The target is the fibronectin type III domain of human fibronectin type III domain-containing protein 5.

Target sequence: APVNVTVRHLKANSAVVSWDVLEDEVVIGFAISQQKKDVRMLRFIQEVNTTTRSCALWDLEEDTEYIVHVQAISIQGQSPASEPVLFKTPRE

Starting minibinder sequence: GGSPGGPPPESKEEVLAAFEELRNSPLNDPRIALRLQRRMQYAVNYLSEEEAEELYREAIEKAKSEHARRFARNMLENFRRLYRRLRQ

All structures and binding changes described here are computational predictions, not experimental observations.

If L34M and L86F were the only differences from the starting design, would predicted binding remain the same? No, it would decrease. Binder Leu34, in helix 2, originally rests against target Val48 and Ile73, while Leu86, in helix 4, meets target Arg40 and Leu42. The variant cannot be placed reliably on the target, so neither mutation can be singled out. The starting design remains the reference.

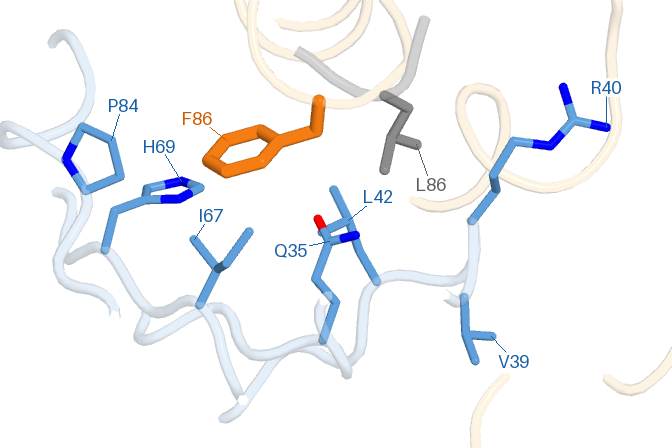
L86F near target Arg40 and Leu42, with the old side chain gray, the new one orange and target residues blue. In every panel, a dashed line is a polar contact in that particular model; the description keeps to bonds found in a majority of the models.

What happens to binding in the D29A variant? It likely goes up. Neither aspartate nor alanine at this binder loop position holds a lasting target contact, but nearby binder Ala33 now meets target Ile75. Removing the charge may help the start of helix 2 settle against that hydrophobic side chain. D29A is carried forward into the reference.

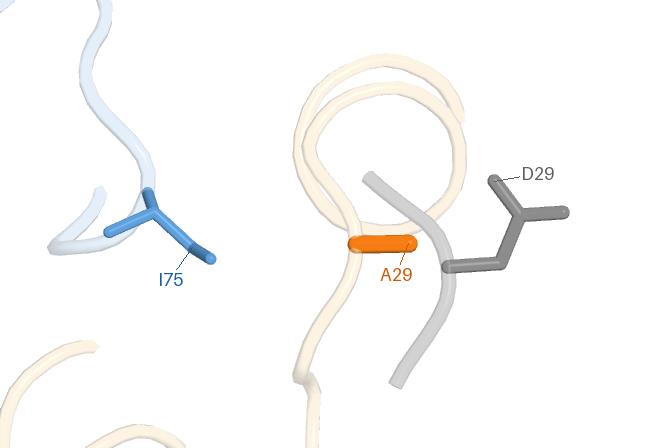
D29A with target Ile75.

Where does the variant with G2K and N78S land relative to the reference? Far above it in predicted binding. In helix 4, binder Asn78 only leans on target Gln78, whereas Ser78 also hydrogen-bonds to it and to target Gln71. The shorter side chain may fit better between these glutamines. Binder Val44 also gains contact with target Phe44. In the N-terminal loop, Gly2 grazes the target and Lys2 has no stable partner, though its contribution cannot be excluded. Both mutations are kept.

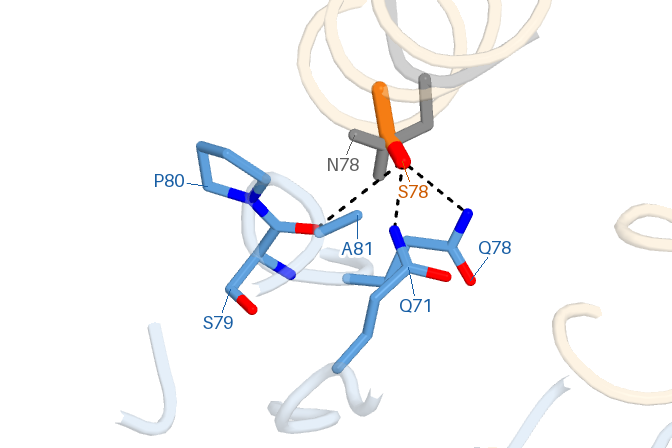
N78S with target Gln71 and Gln78.

Do R70K and M75Y together hurt binding? Yes, they are predicted to. Both lie in helix 4, facing a target loop. Binder Lys70 touches target Gln76 as arginine does, but Tyr75 retains only target Gln78, giving up methionine's contact with Gly77. A rigid ring may follow this loop less well, although either mutation could be responsible.

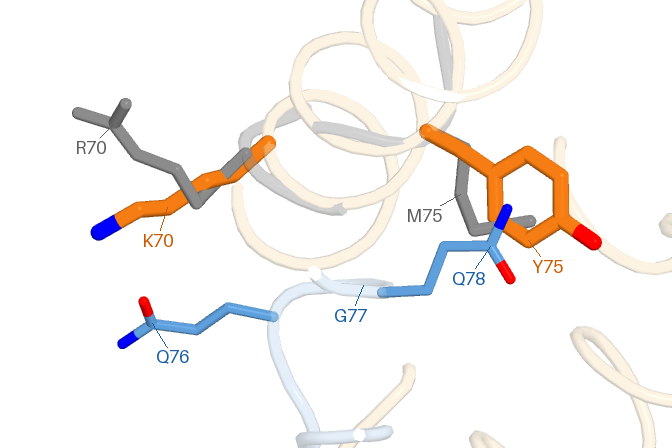
M75Y and R70K beside target Gln76, Gly77 and Gln78.

Does the variant with L34F and N45H show enhanced predicted affinity over the reference? No, it is greatly diminished. In helix 2, binder Phe34 keeps leucine's contacts with target Ile28, Gln46, Val48 and Ile73 but loses its backbone hydrogen bond to Gln46. Binder His45, like asparagine, touches target Met41 and bonds to the Leu42 backbone. Contacts with target Phe44, Gly77 and Gln78 slip elsewhere, suggesting that the added bulk disturbs the fit.

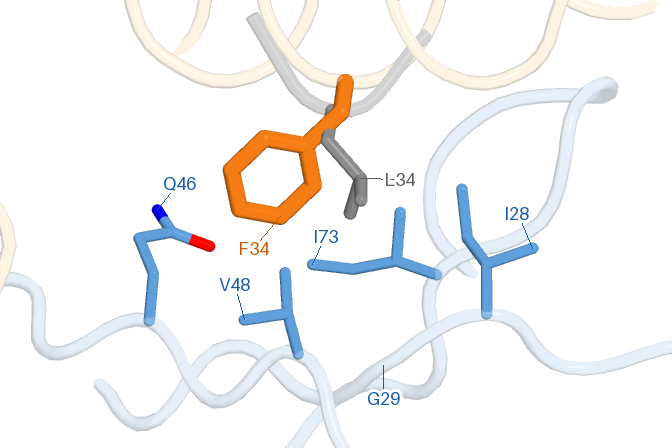
L34F among target Ile28, Gln46, Val48 and Ile73.

Relative to the reference, is the G5Y variant a tighter or a looser binder? Much looser, by prediction. Neither residue at this binder loop position stays in touch with the target. Binder Arg87 comes near the similarly charged target Arg40, which could be unfavorable, but the contacts do not really explain so large a loss.

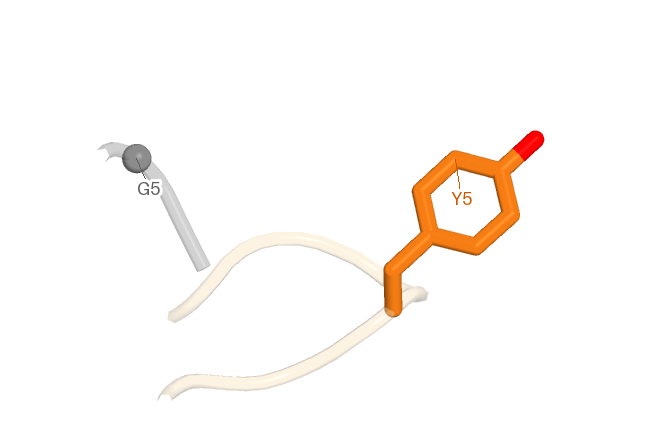
G5Y, with the old binder laid onto the new pose and no target residue close enough to draw.

If L34I and L86A were the only differences from the reference, would predicted binding remain the same? No, it would fall sharply. Binder Ile34 still reaches target Ile28 and Val48 but loses leucine's contacts with Gln46 and Ile73. Binder Ala86 merely brushes target Leu42, against which Leu86 sits firmly. Branching nearer the backbone at one site and shortening at the other both plausibly weaken hydrophobic packing.

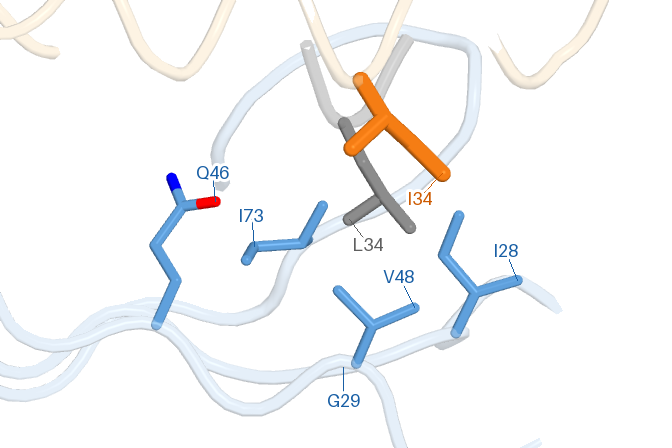
L34I with target Ile28, Gln46, Val48 and Ile73.

What happens to binding in the F71P variant? It likely drops steeply. Binder Phe71, in helix 4, covers target Gln76 and Gly77, while proline reaches only Gln76. Binder Ser78 also trades its bonds to the target Gln71 and Gln78 side chains for one to the Gln78 backbone. Losing the ring probably matters, and proline may additionally distort the helix.

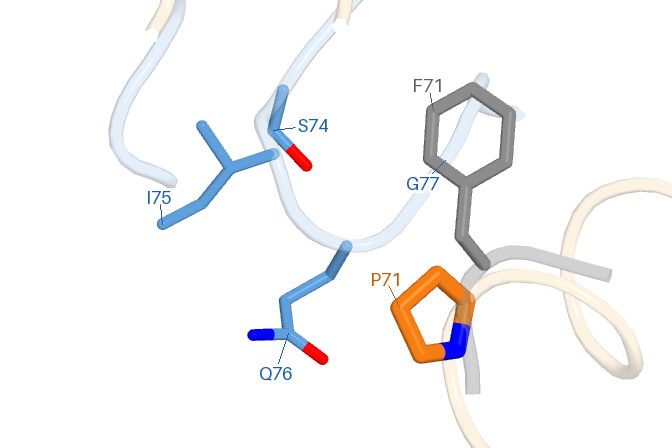
F71P beside target Gln76 and Gly77.

Where does the A33F variant land relative to the reference? Far below it in computed binding. Binder Ala33, in helix 2, touches only target Ile75, whereas phenylalanine spreads from Ser74 to Gly77. Meanwhile, binder Pro30 loses target Ile28, binder Phe71 loses target Gln76, and binder Met75 loses target Gly77. The ring seems to win its contacts by crowding out its neighbors.

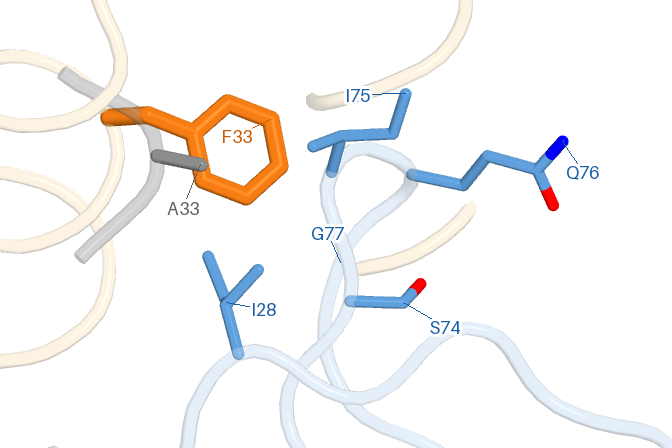
A33F against target Ser74, Ile75, Gln76 and Gly77.

Do Q41Y and F71Y together hurt binding? Yes, the predicted damage is severe. In the reference, binder Gln41 in helix 2 lies against target Phe44, and binder Phe71 against target Gln76 and Gly77. The variant yields no trustworthy binding arrangement. There may be too little room for the new ring or the added hydroxyl, but the effects cannot be separated.

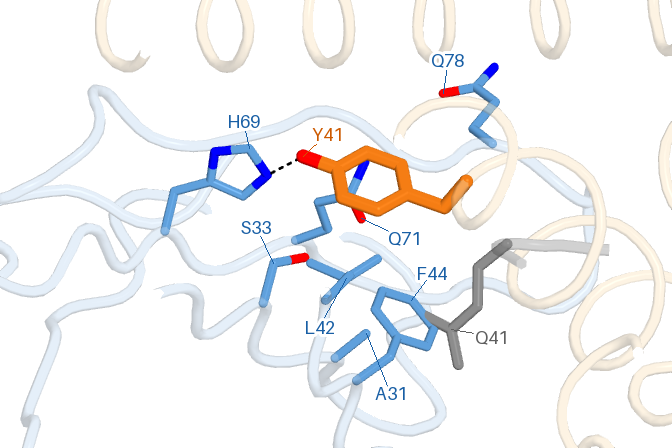
Q41Y near target Phe44, Gln71 and Gln78.

Does the variant with G6F and P30E show enhanced predicted affinity over the reference? Yes, it is enhanced. Binder loop residue Gly6 has no regular partner, while Phe6 hydrogen-bonds through its backbone to target Gln46. Early in helix 2, binder Glu30 preserves proline's contact with target Ile28. Binder Arg38 gains a bond to the target Phe44 backbone, and binder Arg85 one to target Gln35. These bonds may explain the gain, though neither mutation is isolated. Both join the reference.

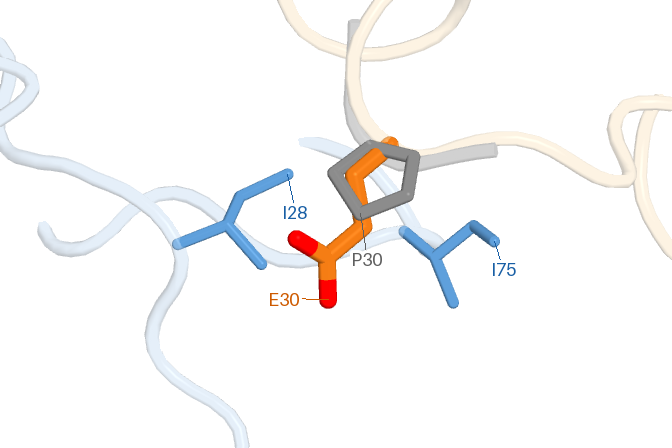
P30E with target Ile28 and Ile75.

Relative to this reference, is the variant with F6L and L86D a tighter or a looser binder? It is expected to be far looser. Binder Leu6 lacks the bond to target Gln46, and binder Asp86 abandons leucine's contacts with target Arg40 and Leu42. Binder Arg85 also loses its bonds to target Gln35 and His69. Despite the nearby arginine, a short acidic side chain seems a poor substitute for leucine's hydrophobic surface, though F6L may share the blame.

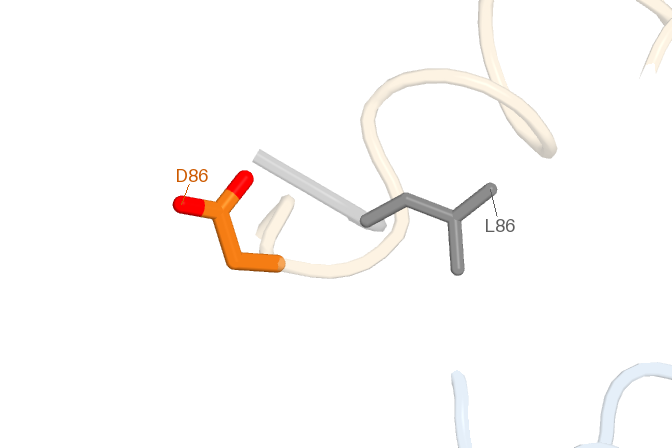
L86D, with the old binder laid onto the new pose and no target residue near enough to show.

If E30L and Q37Y were the only differences from the reference, would predicted binding remain the same? No, it would decrease greatly. Binder Leu30 touches target Ile28 just as glutamate does. In helix 2, binder Gln37 hydrogen-bonds to target Gln46 and Gln78, whereas tyrosine bonds to the backbone of target Ser74, Gly77 and Gln78. Binder Phe6 loses its Gln46 bond too. Glutamine's bridge between strand and loop may matter more than the new bonds, although E30L is not tested alone.

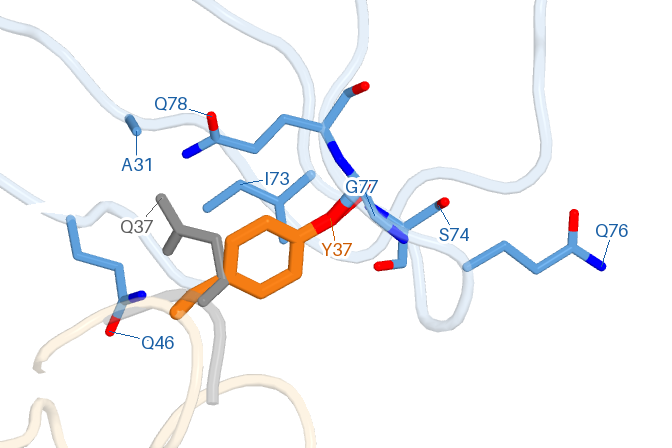
Q37Y among target Gln46, Ser74, Gly77 and Gln78.

What happens to binding in the S3A variant? It likely stays put. Serine and alanine at this binder loop position both only skim target Val48, so the hydroxyl appears to contribute little. The reference keeps Ser3.

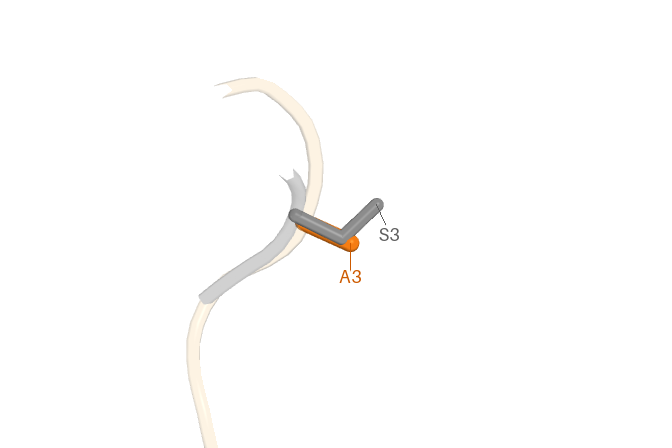
S3A, with no target residue close enough to draw.

Where does the variant with F71L and N74H land relative to the reference? Far below it, according to the prediction. Binder Leu71 loses the ring's contacts with target Gln76 and Gly77, and His74, one helical turn along, loses asparagine's bond to the Gln76 backbone. The binder shifts, and its Gln37 lets go of target Gln46 and Ile73. The original pair probably anchors helix 4 to the target loop.

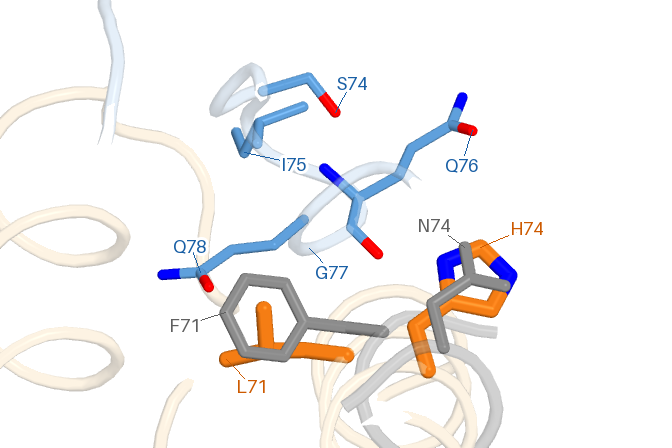
F71L and N74H near target Gln76 and Gly77.

Does F71M hurt binding? Yes, it is predicted to hurt badly. Binder Met71 retains target Gln76 but, like proline, misses Gly77. Binder Gln37 moves from target Gln46 and Ile73 toward Ser74 and Gly77. Because methionine suits helices and is hydrophobic, this lone mutation suggests that phenylalanine's flat shape matters, letting it lie over the exposed backbone at glycine.

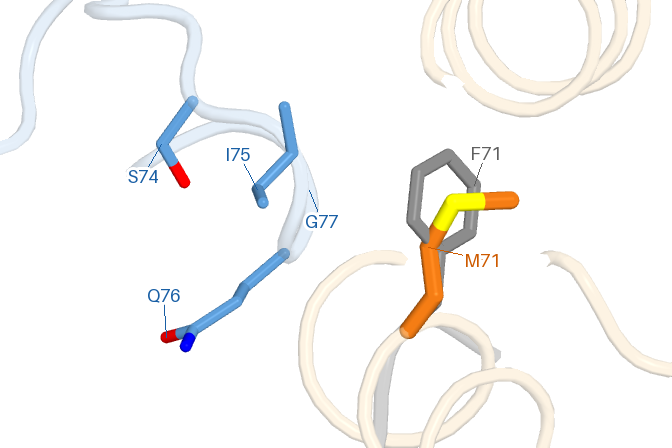
F71M beside target Gln76 and Gly77.

Does the variant with L34K and Y42L show enhanced predicted affinity over the reference? No, it is much diminished. Binder Lys34 contacts target Ile28 and Glu47, leaving Gln46, Val48 and Ile73. Binder Leu42, also in helix 2, still touches target Phe44 but cannot make tyrosine's hydrogen bond to its backbone. The binder repositions, and a new salt bridge from its Arg38 to target Glu47 apparently cannot offset the lost packing and bonds.

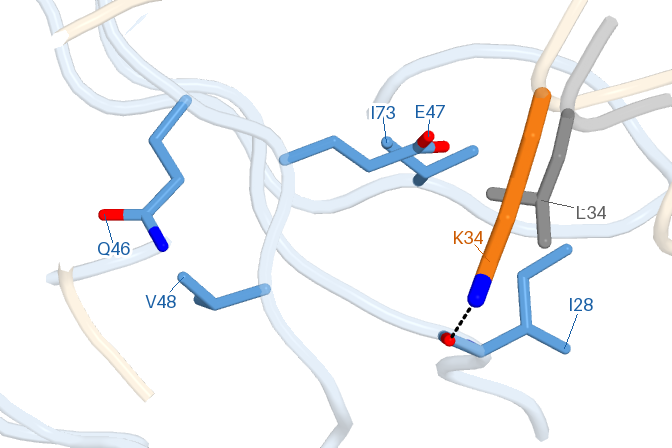
L34K with target Ile28, Glu47, Val48 and Ile73.

Relative to the reference, is the variant with R70H and S78N a tighter or a looser binder? Looser, as modelled. Binder His70 maintains arginine's contact with target Gln76. Restoring binder Asn78 keeps the bond to target Gln71 but loses serine's bonding and packing with target Gln78. This agrees with serine fitting better, although R70H may contribute.

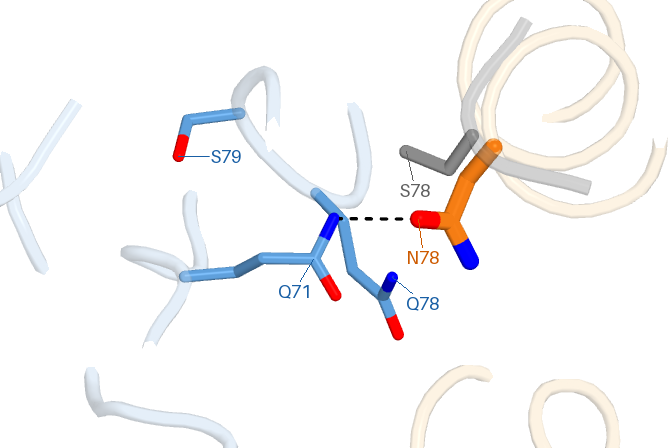
S78N with target Gln71 and Gln78.

If R70N and M75Y were the only differences from the reference, would predicted binding remain the same? No, it would decrease. The shorter binder Asn70 scarcely reaches target Gln76, while Tyr75 this time keeps methionine's contacts with both target Gly77 and Gln78. Lost Gly77 contact therefore cannot explain both M75Y variants, and since each also replaces Arg70, the cause remains open.

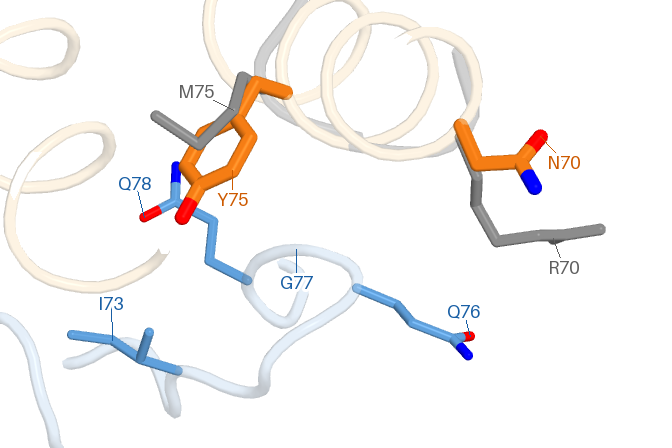
M75Y and R70N beside target Gln76, Gly77 and Gln78.

The best design overall carries G2K, G6F, D29A, P30E and N78S. It is predicted to bind far better than the start, with a confidently modelled interface.

Final sequence: GKSPGFPPPESKEEVLAAFEELRNSPLNAERIALRLQRRMQYAVNYLSEEEAEELYREAIEKAKSEHARRFARNMLESFRRLYRRLRQ

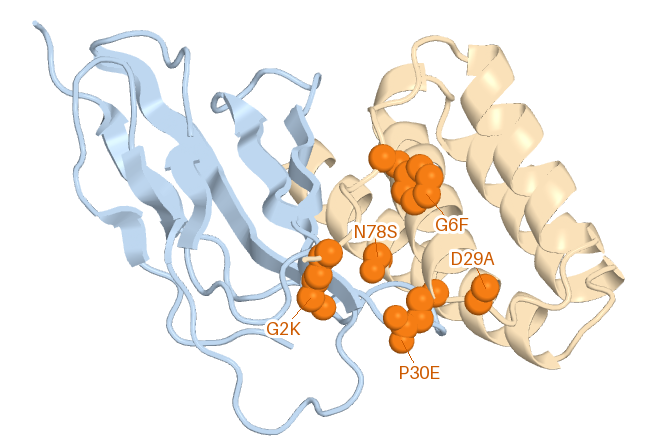
The final complex, with the target pale blue, the binder pale orange and side chains that differ from the start as orange spheres.

Against this target, the predictions favor closely fitted side chains on helices 2 and 4. In helix 2, they favor a small Ala33 beside target Ile75, hydrophobic Leu34 against target Ile28, Val48 and Ile73, and polar Gln37 bridging target Gln46 and Gln78. Binder Arg38 and Tyr42 bond to the target Phe44 backbone, and binder Asn45 to that of target Leu42.

In helix 4, they favor the flat Phe71 ring over target Gln76 and Gly77, with Arg70, Asn74 and Met75 along the same target loop. A short Ser78 bonds to target Gln71 and Gln78, Arg85 reaches target Gln35 and His69, and Leu86 covers target Leu42. Away from the central contacts, they favor alanine over aspartate at binder position 29, and Phe6 together with Glu30.

The clearest things to avoid in the binder, each seen in a single mutation, are a bulky ring at 33, proline or methionine at 71, and tyrosine at 5. Paired mutations also argue, less directly, against replacing Leu34 or Leu86 and against tyrosine at 37, 41 or 75. Extra contacts are not predicted to pay when they displace those already holding the helices in place.